# A nanobody against a phage tail assembly protein

The target is a phage tail assembly protein from Nitrobacteraceae, possibly a single domain of it: MTGPVMEVQLTQPVNIDGVAYDKLAVASLDAIARFNTAGPERVLLSMSRVFGVPRRVIRHLTNEDTQRAGDLIVQFLNDAARASRQFEI

The starting binder is a nanobody, numbered sequentially rather than by an antibody scheme: QVQLVESGGGLAKPGGSLRLSCVATGTIGLVLGSGWYRQAPGKDRELVAEINIFSRTNYADSVKGRFTISRDDAKNAVYLQMSDLKSEDTAVYYCNIPGLYRDDYEVTHYSYWGQGTRVTVSS

A model of the two together, with the target as the first chain:
Amino acid sequence: MTGPVMEVQLTQPVNIDGVAYDKLAVASLDAIARFNTAGPERVLLSMSRVFGVPRRVIRHLTNEDTQRAGDLIVQFLNDAARASRQFEI
Amino acid sequence: QVQLVESGGGLAKPGGSLRLSCVATGTIGLVLGSGWYRQAPGKDRELVAEINIFSRTNYADSVKGRFTISRDDAKNAVYLQMSDLKSEDTAVYYCNIPGLYRDDYEVTHYSYWGQGTRVTVSS
């Protein structure tokens, strides 16, 4: 029995204002449901809300870690869509 | 479908310069970043330079100070300015563009690769 992955271990930790971030964990499923893909600023705000970290943390991710965070968000979005379809007549 | 076309490769002398271009065409969703990779004969493909959706850049140590990645969002293009070229820069260079595409049913994470452009640096 496996549930969805809830976090991404960063390959390149981010240090912002003396705080080290070595992983991103989903802090808000509502923010995933409301994820806004309309350009870089909306993506930045959405990821910040999903993971509950300052925008500067999201802004400093590598491409690899950004993609891994994106994969996690996609997983939850698609799982929610499948669950909704299963409950419809 | 997205197609990537790399260009700008060729023959250069040591100390010379080349500018690689990668232009994406087709149905382009949200681009999460762009990168240039290279593969020399008999070696694994390695990251050369990358720029994420938020404009943060990262470079392989071997090219820092000599190469600059940039992008032009209006043209869906990414560039690699290569300066002070060395023989060890000889490789096929590949453009990679990861992103998200959303349709009515789901979100897909894509990663498109170009076919490569050859760079040869020789005396």

The site is mostly helical. The target's nonpolar Pro40, Val43, Leu44 and Ile58 meet the binder's CDR2 loop, its polar Asn63 is hydrogen bonded by CDR1 and CDR2, and the helix running from Gln67 past Val74 to Asn78 faces CDR3.

The effect of each substitution is inferred from a modelled complex, so structures and outcomes alike are computed, not measured. Each design is compared with the parent, the best sequence up to that point.

## 1. F54Y

Predicted affinity decreases with F54Y. In the parent, Phe54 of CDR2 lies against the target's Val43, Leu44, Ile58 and Arg59. Tyrosine adds a hydroxyl that may be hard to accommodate in these largely nonpolar surroundings, although the variant yields no reliable pose to confirm this.

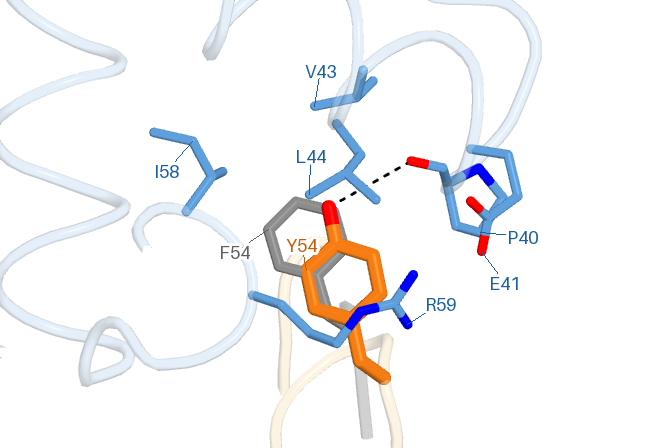
F54Y near target Val43, Leu44, Ile58 and Arg59, with the old side chain gray, the new one orange and target residues blue. Dashes in these pictures mark polar contacts in a single prediction; the discussion ignores those that don't recur across predictions.

## 2. F54L

F54L is computed to be strongly unfavorable, and its binding mode is uncertain. Leucine is hydrophobic but smaller and branched, so it probably cannot cover the same target surface as a flat ring.

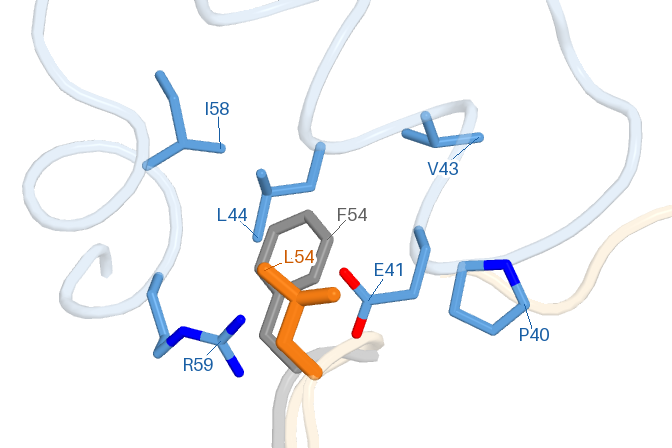
F54L near target Val43, Leu44, Ile58 and Arg59.

## 3. I53P

I53P is predicted to be severely damaging. The binder's Ile53 rests on target Pro40 and Val43. No dependable complex emerges, but proline both shortens the side chain's reach and restricts the backbone, which could displace neighboring Phe54.

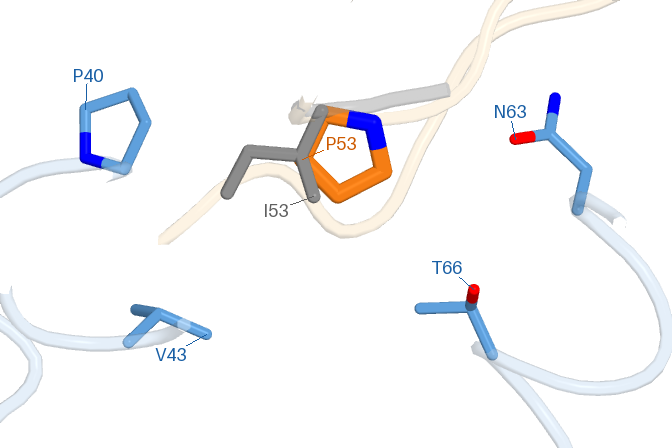
I53P near target Pro40 and Val43.

## 4. L32A

With L32A, predicted affinity falls sharply and the pose becomes uncertain. Leu32 of CDR1 only grazes target Asn63 and Thr66, too little to explain the loss. Its bulk may instead support the binder's own loops.

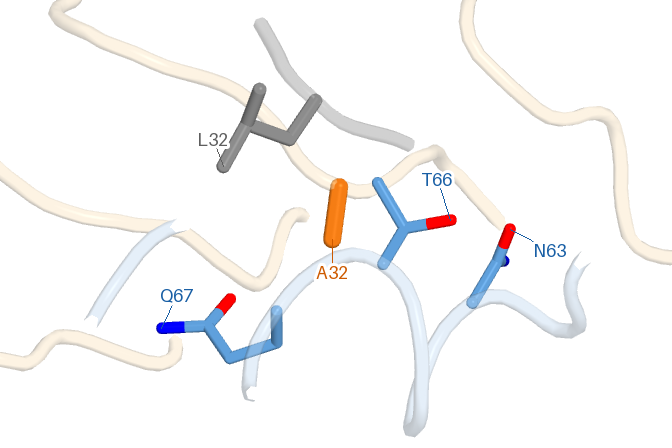
L32A near target Asn63, Thr66 and Gln67.

## 5. I53V+F54L

I53V+F54L is computed to be highly unfavorable, with no trustworthy pose. Both CDR2 side chains that meet target Val43 shrink. Since F54L alone incurs a large penalty, the effect of Val53 cannot be judged.

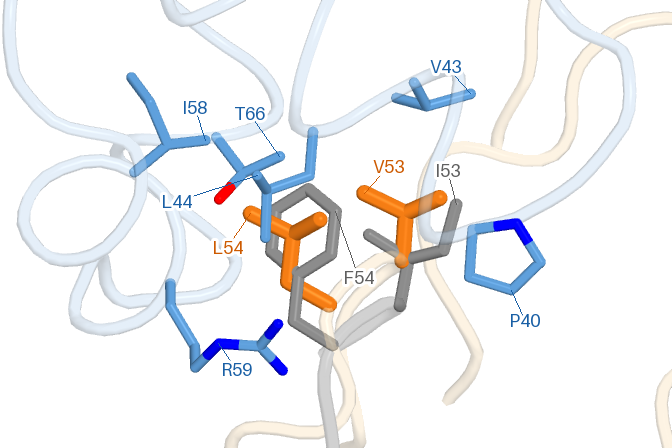
I53V+F54L near target Pro40, Val43, Leu44 and Ile58.

## 6. F54L+Y105N

Predicted affinity drops steeply for F54L+Y105N, which cannot be placed reliably on the target. Tyr105 of CDR3 only brushes target Ala81 and Arg85 in the parent. Asparagine there does not compensate for F54L, and its own effect remains unknown.

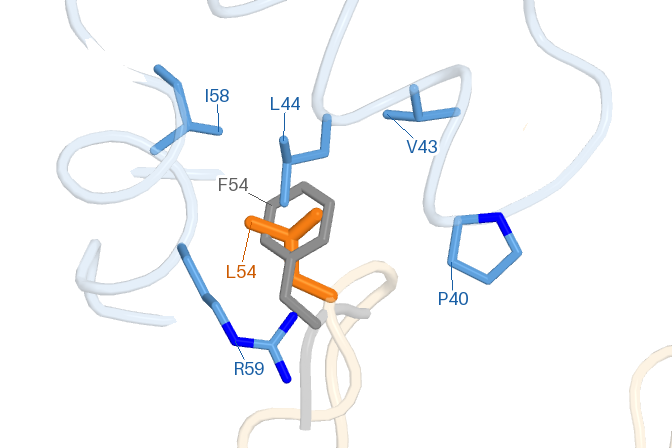
F54L near target Val43, Leu44, Ile58 and Arg59.

## 7. L30M+S34G

L30M+S34G is predicted to be tolerated, with essentially no change. In CDR1, Met30 retains leucine's contacts with target Thr37 and Val43, while Gly34 loses serine's backbone hydrogen bond to Asn63. The binder's Asn52 trades a bond to the target's Leu61 backbone for one to Asn63, and Phe54 loses contact with Arg59. These shifts may balance out; the parent is retained.

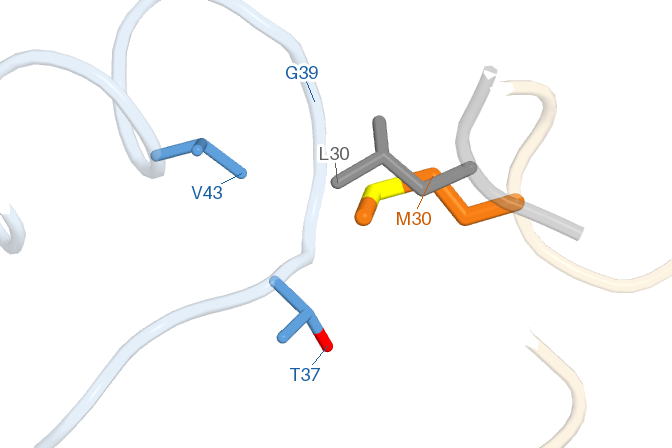
L30M near target Thr37, Gly39 and Val43.

## 8. L30M

On its own, L30M decreases predicted affinity and leaves the pose unresolved. Flexible methionine may fit target Thr37 and Val43 less snugly than leucine. Comparison with the previous design suggests that S34G offsets this cost.

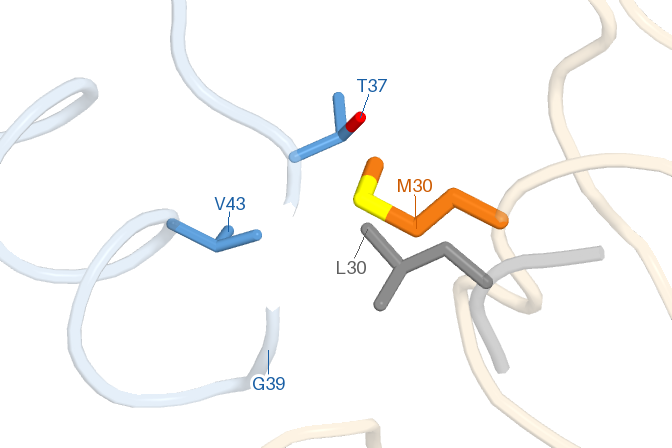
L30M near target Thr37, Gly39 and Val43.

## 9. S34D

S34D is computed to be unfavorable, and no convincing complex forms in the model. The binder's Ser34 bonds to target Asn63 through its backbone, and glycine was tolerated here alongside Met30. The likely problem is therefore aspartate's added charge or bulk, not the missing hydroxyl.

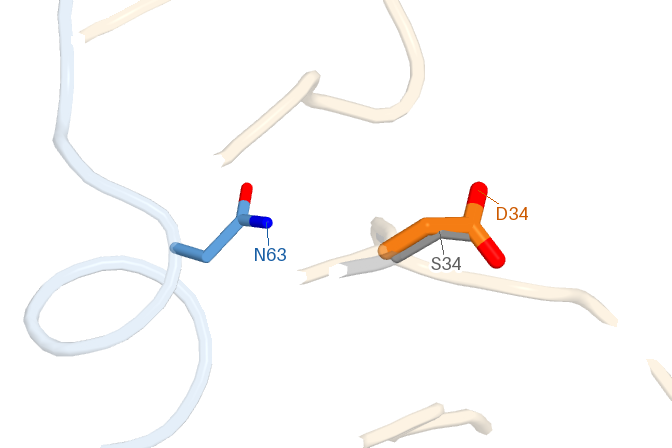
S34D near target Asn63.

## 10. N52D

N52D causes a large decrease in predicted affinity. Asn52 of CDR2 sits against target Asn63, bonds to it through the backbone, and also bonds to the Leu61 backbone. The new pose is unreliable, but aspartate lacks the amide's hydrogen bond donor and would plausibly put a negative charge beside a target carbonyl.

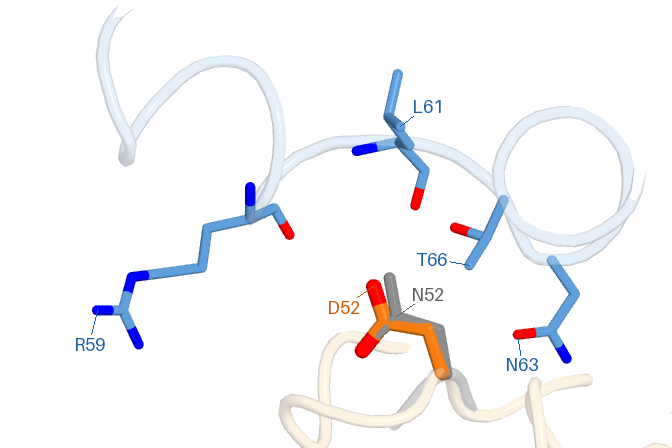
N52D laid onto the parent's pose, near target Arg59, Leu61, Asn63 and Thr66.

## 11. L100F

Predicted affinity increases with L100F. Leu100 of CDR3 contacts target Val74, whereas phenylalanine extends over Gln67, Gly70, Asp71 and Val74. Glycine leaves an open spot on the helix that probably suits a flat ring. Hydrogen bonds also rearrange: the binder's Asn52 gains one to target Asn63 as Glu50 loses one. This design becomes the parent.

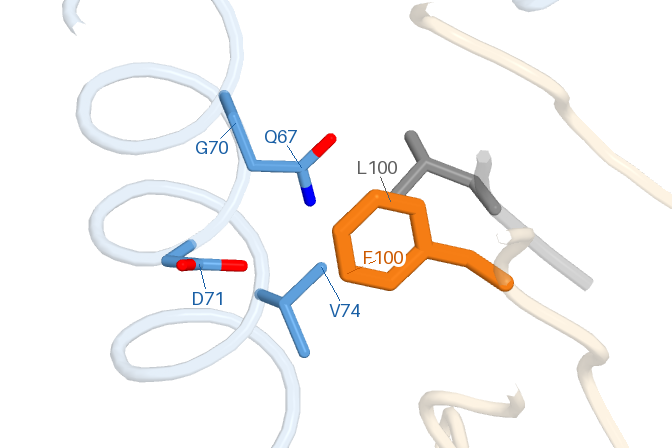
L100F near target Gln67, Gly70, Asp71 and Val74.

## 12. T108Y

T108Y is predicted to be damaging. Neither threonine nor tyrosine at this CDR3 position makes a lasting target contact, so the effect appears indirect. The binder's Asn52 loses its packing and a hydrogen bond with target Asn63, and Leu32 loses a contact this parent makes with Met47. New bonds involving backbone atoms apparently do not compensate.

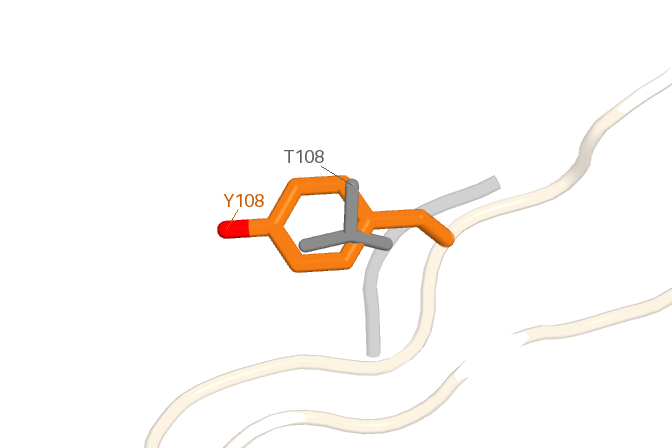
T108Y, with no target residue close enough to be drawn.

## 13. I51V

I51V lowers predicted affinity. Both side chains at this CDR2 position make only marginal contact with target Asn63. Again the binder's Asn52 loosens its hold on Asn63 and Leu32 leaves Met47, suggesting that Ile51 helps position the loop.

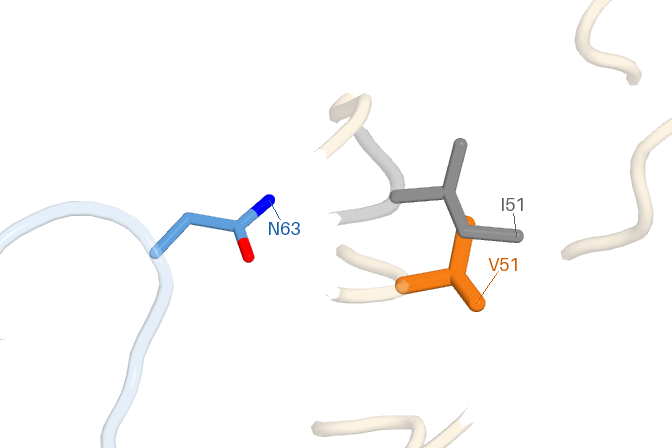
I51V near target Asn63.

## 14. L30I

L30I is computed to be very unfavorable, with no well-defined pose. Leu30 of CDR1 lies against target Thr37 in this parent. Isoleucine is the same size but branches nearer the backbone; together with L30M, this suggests that shape matters here beyond hydrophobicity.

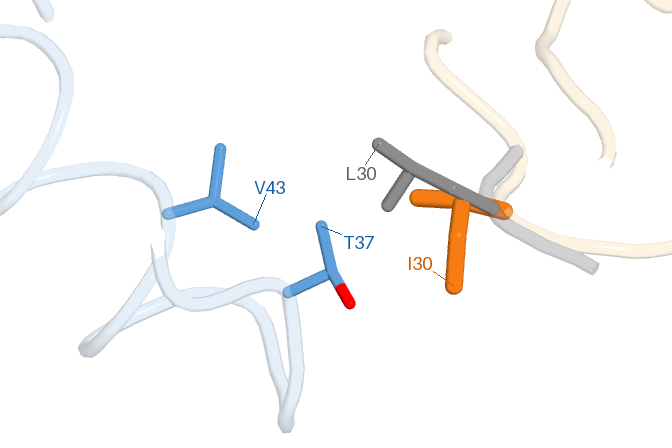
L30I near target Thr37 and Val43.

## 15. F54V

Predicted affinity declines with F54V. The binder's Phe54 now spans target Val43, Leu44, Met47, Ile58 and Arg59, but valine reaches only Pro40 and Leu44, and Asn52 again loses contacts with Asn63. The tyrosine, leucine and valine results all fit a preference for a broad, wholly nonpolar ring.

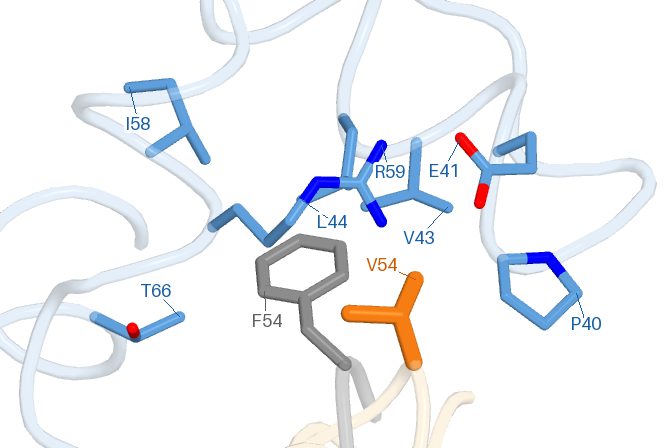
F54V near target Pro40, Val43, Leu44, Ile58 and Arg59.

## 16. V107Y

V107Y is predicted to be advantageous. Tyrosine keeps this CDR3 position's contact with target Val74 and its backbone hydrogen bond to Asn78, and also reaches Leu77. The adjacent binder residue Glu106 gains a salt bridge with target Arg85 and a contact with Arg82. Wider nonpolar coverage and charge pairing may both contribute, and Tyr107 joins Phe100 in the parent.

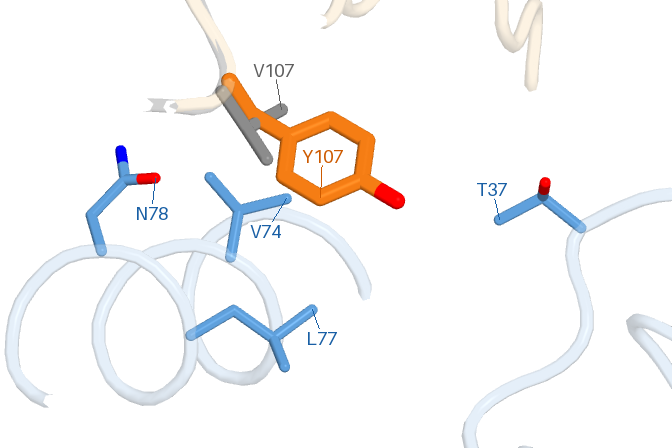
V107Y near target Thr37, Val74, Leu77 and Asn78.

## 17. P98Y+H109N

P98Y+H109N is computed to be favorable. In this parent's CDR3, Pro98 scarcely reaches target Gln67, and His109 only skims Gln67 and Asp71. Tyr98 now lies against Gln67 and Asn109 against Val74. The binder's Phe100 also reaches target Thr37, while Leu32 loses contact with Met47, Thr66 and Gln67. A closer CDR3 fit may explain the gain, but neither substitution can be credited separately. Both are carried forward.

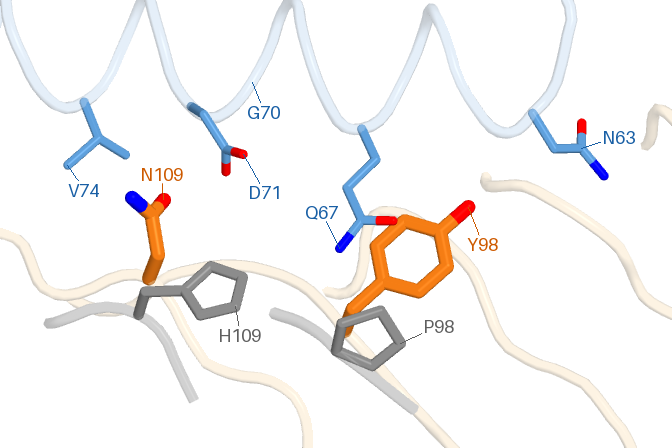
P98Y+H109N near target Gln67, Asp71 and Val74.

## The resulting design

The best design overall carries P98Y+L100F+V107Y+H109N, all in CDR3. Its interface is modelled with confidence, and its predicted affinity is far higher than that of the starting nanobody.

Its sequence is: QVQLVESGGGLAKPGGSLRLSCVATGTIGLVLGSGWYRQAPGKDRELVAEINIFSRTNYADSVKGRFTISRDDAKNAVYLQMSDLKSEDTAVYYCNIYGFYRDDYEYTNYSYWGQGTRVTVSS

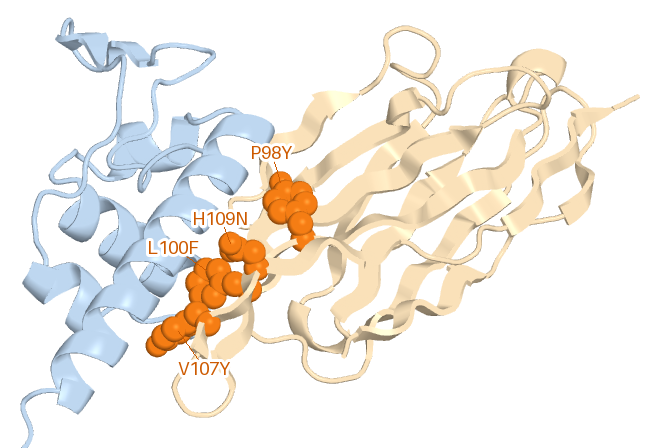
The final complex, with the target pale blue, the binder pale orange and side chains that differ from the start as orange spheres.

## What the target asks of a binder

Over the target's nonpolar patch around Pro40, Val43, Leu44, Met47 and Ile58, the predictions favor the binder's original Ile53 and Phe54, with Leu30 beside target Thr37. At target Asn63 they favor the neutral amide of binder Asn52, with Ile51 and Leu32 retained as likely supports.

Along the helix from Gln67 to Asn78, they favor larger aromatic side chains in CDR3: Phe100 at target Val74, Tyr107 at Leu77, and Tyr98 at Gln67, the last tested only with Asn109.

They disfavor aspartate at binder positions 34 and 52, proline at 53, tyrosine at 108, and a smaller or hydroxylated side chain at 54. Even conservative changes, such as isoleucine at 30 or valine at 51, are predicted to weaken binding.